# Reshaping a nanobody against holo-[acyl-carrier-protein] synthase

The starting design is a 115-residue nanobody (VHH) that sits across helices and an adjoining loop of holo-[acyl-carrier-protein] synthase from Planctomycetota.

Target sequence: MSEIIGVGAEITECLRVARMIDRYGEQFVDRVFTKEEVRFCRDRKFPSRHFAAHWAAKQAVLRALGLSWGRGINWRDMEIRSNGSGGWTVALRGAVRDHVEQIGATRILVAMAHCRTYATGYATALGARSNDD

Starting design: QVQLVESGGALVQPGGSLRLSCAASGFDIRVAIVRWYRQAPGKEREWVAGMMFMMDMTSYEDSVKGRFTISRDDARNTVYLQMNSLKPEDTAVYYCNVLAEGEYWGQGTQVTVSS

Predicted starting complex, target first:
Amino acid sequence: MSEIIGVGAEITECLRVARMIDRYGEQFVDRVFTKEEVRFCRDRKFPSRHFAAHWAAKQAVLRALGLSWGRGINWRDMEIRSNGSGGWTVALRGAVRDHVEQIGATRILVAMAHCRTYATGYATALGARSNDD
Amino acid sequence: QVQLVESGGALVQPGGSLRLSCAASGFDIRVAIVRWYRQAPGKEREWVAGMMFMMDMTSYEDSVKGRFTISRDDARNTVYLQMNSLKPEDTAVYYCNVLAEGEYWGQGTQVTVSS
Repeated sequence: MSEIIGVGAEITECLRVARMIDRYGEQFVDRVFTKEEVRFCRDRKFPSRHFAAHWAAKQAVLRALGLSWGRGINWRDMEIRSNGSGGWTVALRGAVRDHVEQIGATRILVAMAHCRTYATGYATALGARSNDD
Repeated sequence: QVQLVESGGALVQPGGSLRLSCAASGFDIRVAIVRWYRQAPGKEREWVAGMMFMMDMTSYEDSVKGRFTISRDDARNTVYLQMNSLKPEDTAVYYCNVLAEGEYWGQGTQVTVSS
């Protein structure tokens, strides 16, 4: 059975993210989100809510991994992906992936949700089994 | 081109204070992530603090929380690291690092905490 290495959660106001997009445009969007995430969010009825949810999910992933966003983390090294069935996964690269390997995490579970006002993200980092796997 | 110039490093006694500056040119710190790293003799470079201006966020390494404060002056395109209650283990070369369109480093400024 898998062992929980960490859990993370984040709540973000949708309006905060909307204001960043309005004020900074592509300077903000391209710093934080991958091209695929931008395409996905902009194709939604309420793009800023989806951007906020993706932001919250990335924060939750970092918290689950015991990482700070300021420790040489490139936000685009985490890519939140729809699995086509209403669920979410995260693809990792760069320093985040190296850290995941160092701590023995083998799977990261991601969830997110939003309403008009708030977006949330949750993540659970799972490691190797504790017995003689 | 992108340039980062650190200044403010000095020799101080334990318990003293210093303020480091990182003056940036060639990009706008308002759209960047600015970080401070340090490297003590014989040790690997370690992250100290970070600021993401757009989200008004700061973060600190545990051993400096409550003693170091990162701040900025947008008009001067400059980031500061206020270091209080300095200890001998804070002795290091301090580097400013910027993540914007790419990743850039300054040349470093020496901080020495010694009797």

Numbering is sequential along each chain, with no antibody scheme. All structures and binding changes here are computed, and none comes from the lab.

The binder's CDR2 lays M52, M54, M55 and M57 on a largely aromatic target patch that includes Y24, F28, W55 and W69. In CDR1, V31 rests on target Y24 and Q27. Binder R35 and S59, with framework Y37 and W47, meet the target's loop from S68 to G72. This design is the first running best.

## Design 1

Q: Is the variant with R35N, G50N, F53P and L99V predicted to be the better binder?

A: No, it is predicted to be worse. Binder R35 had rested on target G70 and G72, while the other three positions made only glancing contact. Shorter asparagine may not reach that loop, and proline may distort CDR2, but the variant cannot be placed reliably and the cause stays open.

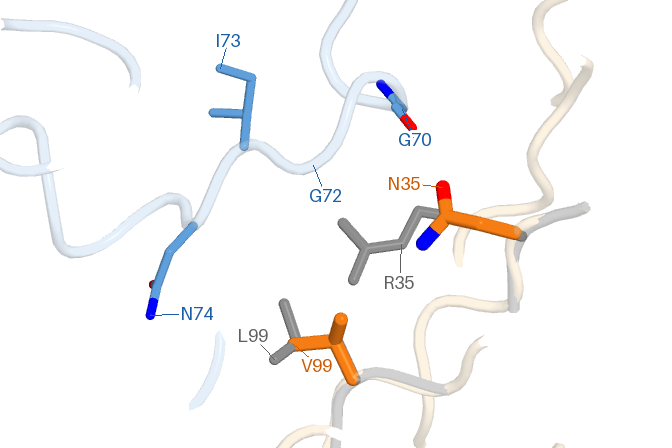
R35N and L99V, overlaid on the earlier pose near target G70, G72, I73 and N74, with old side chains gray, new ones orange and target residues blue. Only one of the repeated predictions is pictured each time, with dashes for its possible hydrogen bonds; the text counts only contacts that most of the models share.

## Design 2

Q: What happens to predicted affinity when V31D, I33W, M54W and M57W are introduced?

A: It falls sharply, and no dependable pose emerges. Binder V31, M54 and M57 had all leaned on target aromatic rings, with I33 grazing W69 and W75. Three rigid tryptophans may crowd this surface, and aspartate puts charge into a nonpolar contact. The starting design stays.

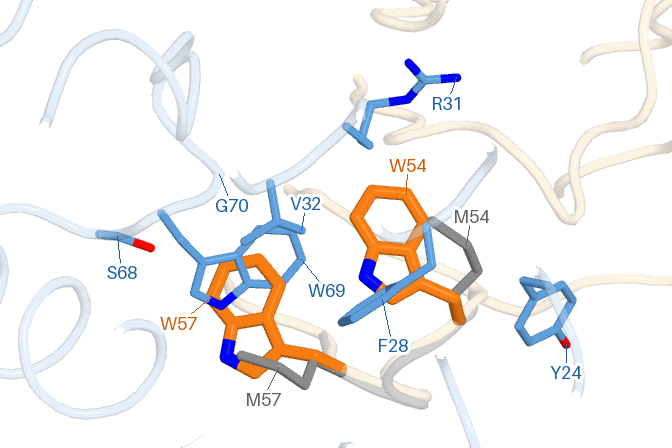
M54W and M57W, overlaid on the earlier pose near target Y24, F28, R31 and W69.

## Design 3

Q: What is the predicted binding consequence of G50D with A100L?

A: Binding is predicted to be enhanced, making this the running best. In CDR2, G50 only brushed target W69, whereas D50 lies against W69 and G70 and hydrogen-bonds to the backbone of R71 and G72. A carboxylate suits a loop with exposed backbone NH groups. In CDR3, L100 settles against target R31, which alanine hardly reached.

Binder R35 gains hydrogen bonds to target I73 and N74, W47 loses its bond to G70, and S59 switches from S68 to the W69 backbone. Either substitution could contribute to the gain.

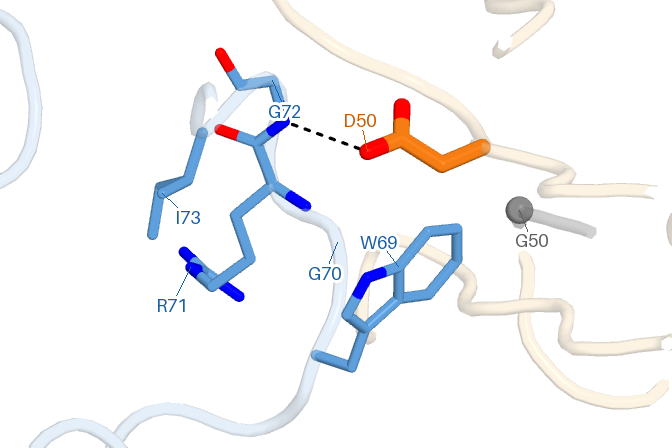
G50D beside the target loop from W69 to I73.

## Design 4

Q: Are V31L, T58K, S59W and L99F together expected to improve or worsen binding?

A: They are expected to worsen it greatly. Binder V31 had touched target Q27, S59 had bonded to the W69 backbone with T58 nearby, and L99 had rested on N74. Every replacement is larger, so crowding is plausible, though the pose is too uncertain to locate a clash.

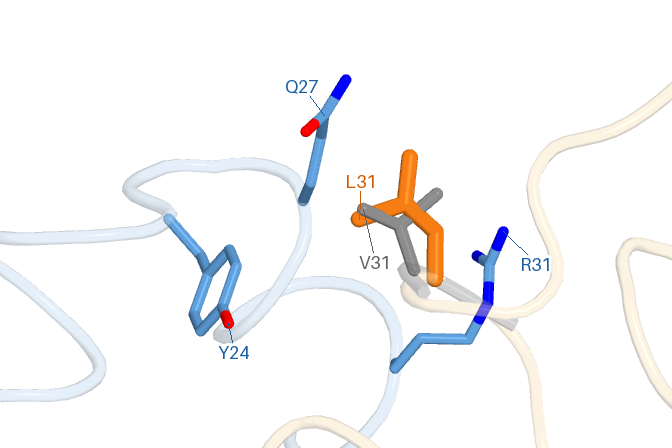
V31L near target Y24, Q27 and R31.

## Design 5

Q: Is the I33N variant predicted to bind better?

A: No, it is predicted to be comparable, and Design 3 remains the running best. In CDR1, isoleucine only skims target W69 and W75, and asparagine does likewise while also brushing I73. Nearby contacts are traded, with binder M52 moving from target F28 to W75. Such light contact may explain why a polar side chain of similar size is tolerated.

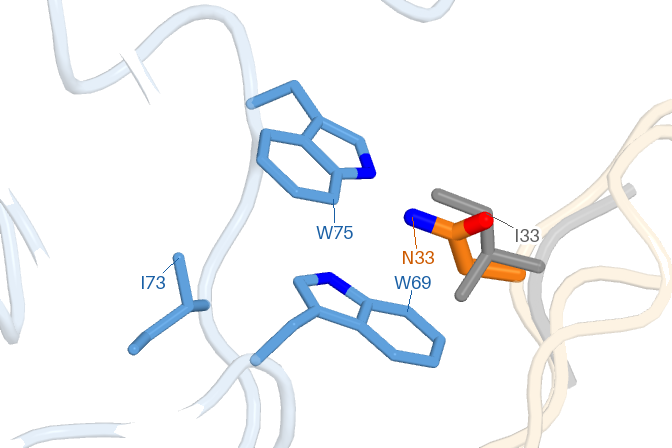
I33N near target W69, I73 and W75.

## Design 6

Q: How does predicted affinity respond to A32P?

A: It drops steeply, leaving no trustworthy pose. Binder A32 scarcely meets target R31, so lost contact explains little. Proline restricts the backbone and removes its NH, which may bend CDR1 and disturb the hydrogen bond from neighbouring V31 to target R31.

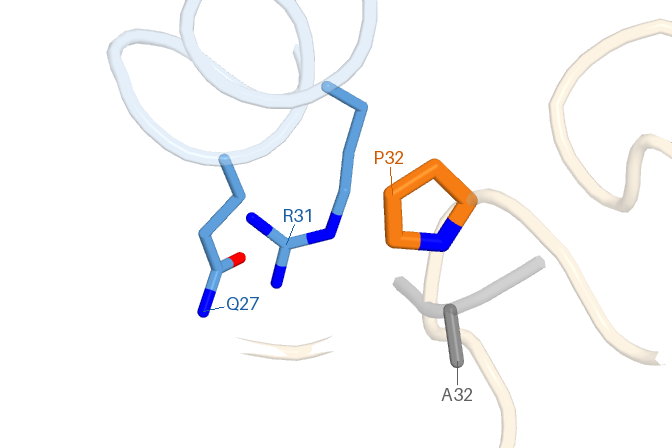
A32P, overlaid on the earlier pose near target Q27 and R31.

## Design 7

Q: What does E101K mean for modelled binding?

A: Modelled binding is greatly enhanced, and this becomes the running best. In CDR3, glutamate had grazed target R76, and lysine makes similarly light contact with D30, R31 and R76. Reversing the charge near the acidic D30 may help, but two of those neighbours are positive, and the contacts do not explain so large a gain.

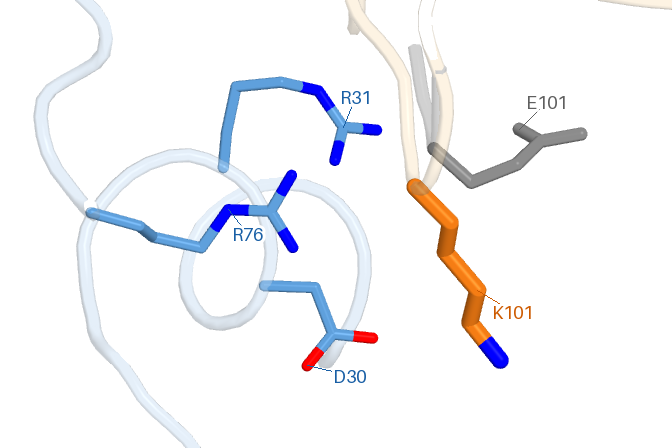
E101K near target D30, R31 and R76.

## Design 8

Q: Do V31W, R35W, D50Y and M51Y improve or worsen predicted binding?

A: They worsen it severely, and the binder has no clear placement. Its R35 and D50 had supplied hydrogen bonds along target R71 to N74, which bulky rings are unlikely to reproduce. The added bulk at V31, beside target Y24, or at M51, near W69, could also matter.

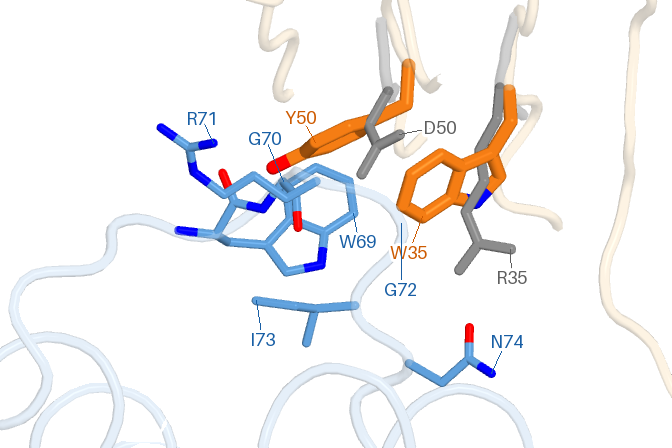
D50Y and R35W, overlaid on the earlier pose along target W69 to N74.

## Design 9

Q: Is the combination of I33S, R35Y, L99N and K101W predicted to bind better?

A: No, it is predicted to be far worse, with an unresolved pose. It removes binder R35's bonds to the target loop, shrinks I33 against W69, makes L99 polar beside N74 and discards the favorable K101. Their separate costs are unknown, and Design 7 stays.

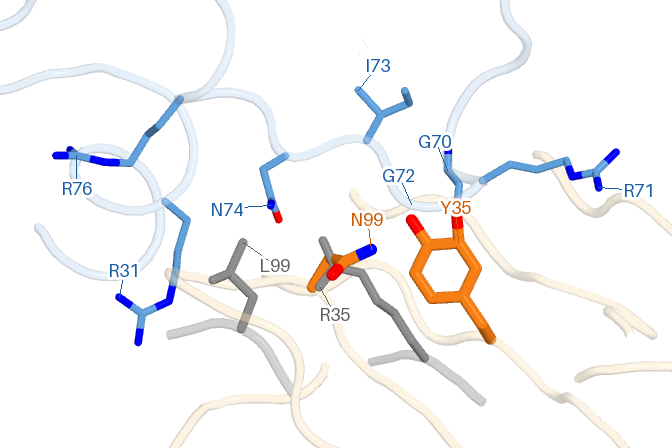
R35Y and L99N near target R31, G70 to N74, and R76.

## Design 10

Q: What happens to computed affinity with D50G, F53S, T58I and L99Q?

A: It holds about steady, so the running best is unchanged. Binder G50 gives up aspartate's bonds to the target loop, while Q99 adds a side-chain hydrogen bond to target N74, and R35 and W47 bond to the G70 backbone. Position 53 has no steady contact either way, and position 58 still just brushes target W69. Gains and losses may be cancelling.

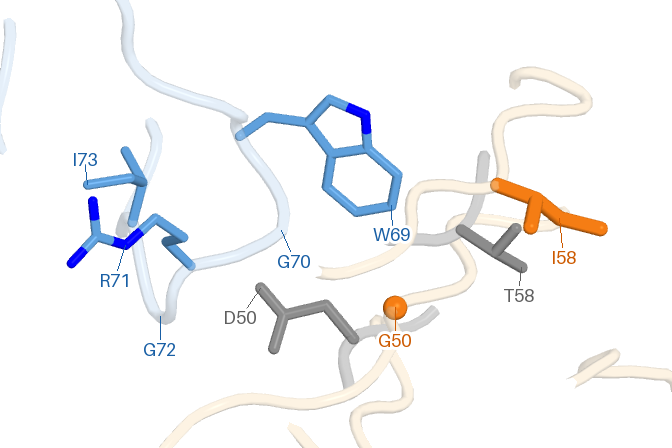
D50G and T58I beside target W69 to I73.

## Design 11

Q: What is the predicted consequence of D50G alone?

A: Predicted binding is much reduced. The bonds to the backbone of target R71 and G72 disappear, and binder R35 loses its bonds to I73 and N74. New bonds from binder W47 and S59 do not make up for this. D50 therefore seems to organize the grip on the loop, and something among Design 10's other substitutions apparently offset its removal.

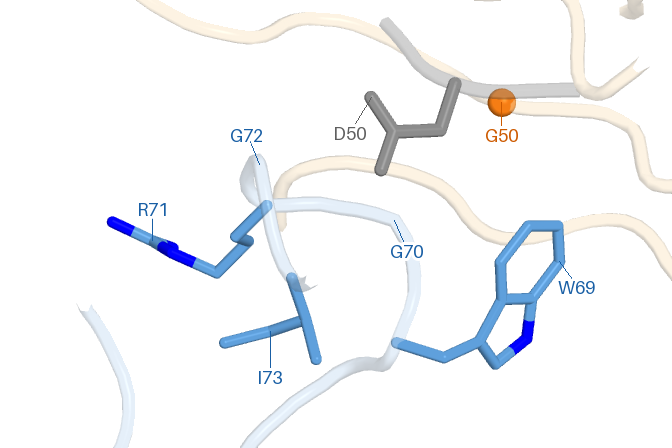
D50G beside target W69 to I73.

## Design 12

Q: Is M57D expected to improve or worsen binding?

A: It is expected to worsen it greatly, and no reliable pose remains. This CDR2 methionine had nestled against target W55, W69 and W75. Aspartate is shorter and charged, so it probably loses that nonpolar contact and is costly to bury among the rings.

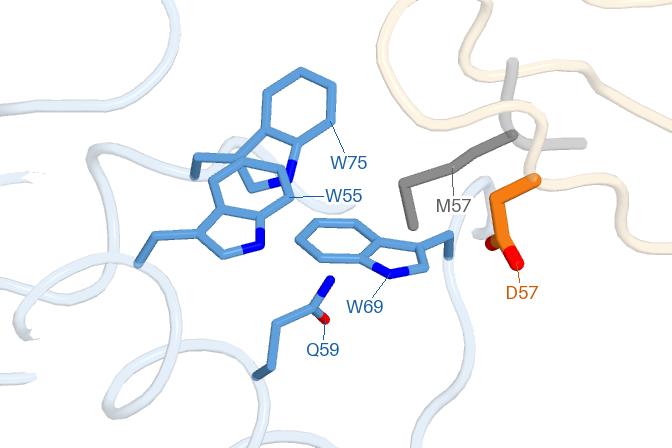
M57D near target W55, Q59, W69 and W75.

## Design 13

Q: Is S59A predicted to give the better binder?

A: Yes, it is predicted to be better and becomes the running best. The CDR2 serine had hydrogen-bonded to the backbone of target W69, while alanine only lightly meets W69 and G70. That bond is evidently dispensable. A methyl group may suit the tryptophan's surroundings better, though the contacts alone do not account for the gain.

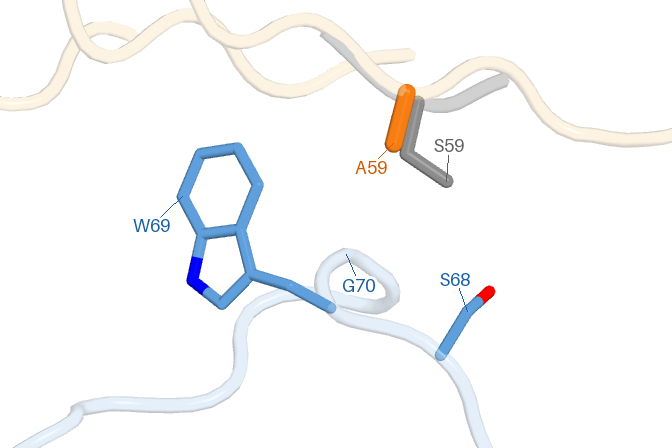
S59A near target S68, W69 and G70.

## Design 14

Q: Where does predicted affinity go with V31F, D50E, L100M and K101R?

A: It falls a long way, and the pose becomes uncertain. Glutamate keeps binder D50's charge but may overshoot the target's R71 and G72 backbone. Phenylalanine adds bulk by target Q27, and the CDR3 substitutions alter contacts around R31. None is tested separately.

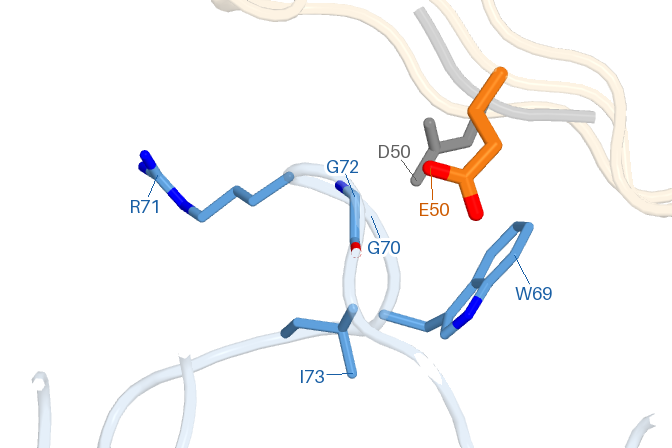
D50E, overlaid on the earlier pose beside target W69 to I73.

## Design 15

Q: How is binding predicted to change with I33L, D50K, T58Q and A59V?

A: It is predicted to be much reduced, without a settled pose. All four binder positions had been near target W69. Lysine is a likely culprit, since it cannot accept the backbone hydrogen bonds that D50 does, but the other three may also disturb the fit.

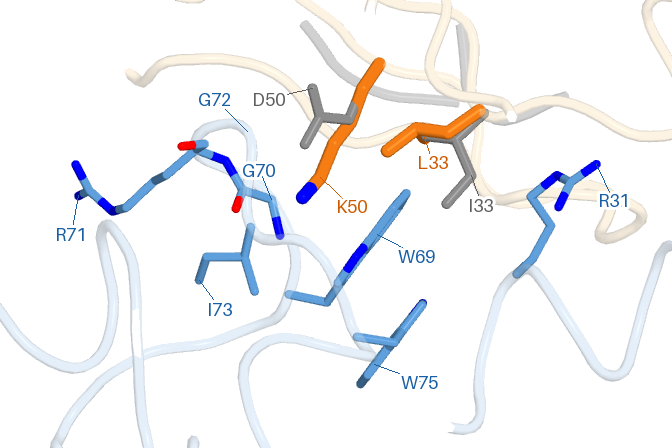
D50K and I33L, overlaid on the earlier pose near target R31, W69 to I73, and W75.

## Design 16

Q: Do M52F, T58I, L99Q and G102R improve or worsen modelled binding?

A: They improve it, giving a new running best. Binder F52 keeps methionine's contacts with target F28, R31, W69 and W75 and extends to V32 and W55, as a ring suited to this aromatic pocket might. Q99 again hydrogen-bonds to target N74. I58 only grazes W69, R102 makes no lasting contact, and binder M55 loses touch with target M20. F52 and Q99 are plausible contributors, but neither is isolated.

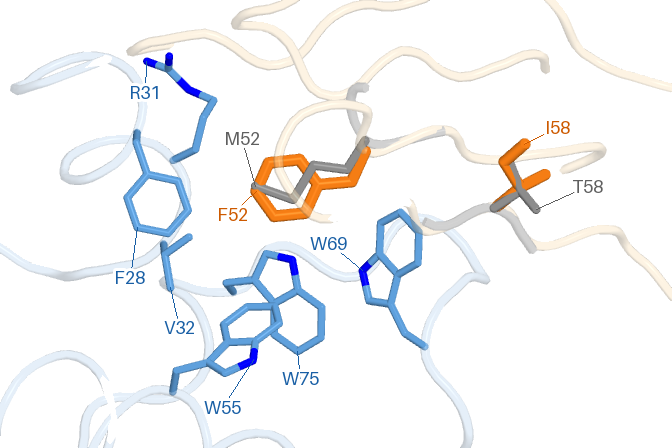
M52F and T58I near target F28, R31, V32, W55, W69 and W75.

## Design 17

Q: Is the D50R variant predicted to bind better?

A: No, it is predicted to be far worse, and cannot be positioned with confidence. Arginine replaces the short acceptor facing the target's R71 and G72 backbone with a long, positive donor. It may also repel target R71 and the binder's own R35.

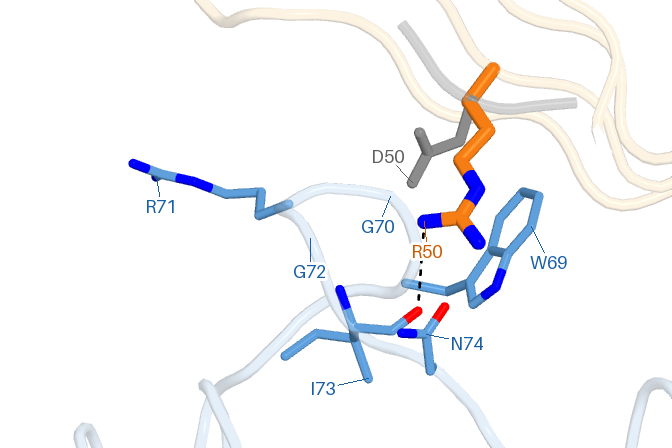
D50R, overlaid on the earlier pose along target W69 to N74.

## The overall best and what the target favors

Design 16 is the overall best, carrying G50D, M52F, T58I, S59A, L99Q, A100L, E101K and G102R. It is predicted to bind far better than the start, with a confidently modelled interface, although binder R30 lies near the like-charged target R23.

Final design: QVQLVESGGALVQPGGSLRLSCAASGFDIRVAIVRWYRQAPGKEREWVADMFFMMDMIAYEDSVKGRFTISRDDARNTVYLQMNSLKPEDTAVYYCNVQLKREYWGQGTQVTVSS

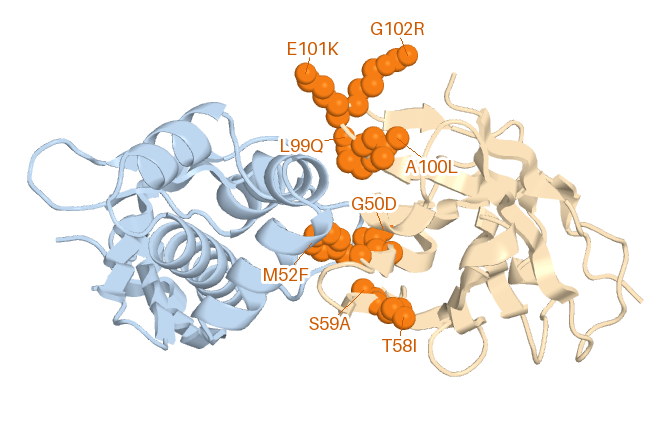
The whole final complex, with the target pale blue, the binder pale orange and side chains that differ from the start as orange spheres.

The predictions favor nonpolar CDR2 side chains on the target's aromatic patch: F52 in the pocket, M54 and M55 around F28, and M57 against the tryptophans. The target's glycine-rich loop calls for polar partners, with binder D50 bonding to the R71 and G72 backbone and R35 and Q99 reaching N74. Binder V31 and L100 hold target R31 through backbone hydrogen bonds. Lysine is favored over glutamate at binder position 101, and alanine over serine at 59, while 33 tolerates asparagine.

The predictions argue against proline at binder position 32, aspartate at 57, and arginine or an uncompensated glycine at 50. Enlarging V31 or replacing R35 also accompanies poor predictions, though only in combinations, so those warnings are less certain.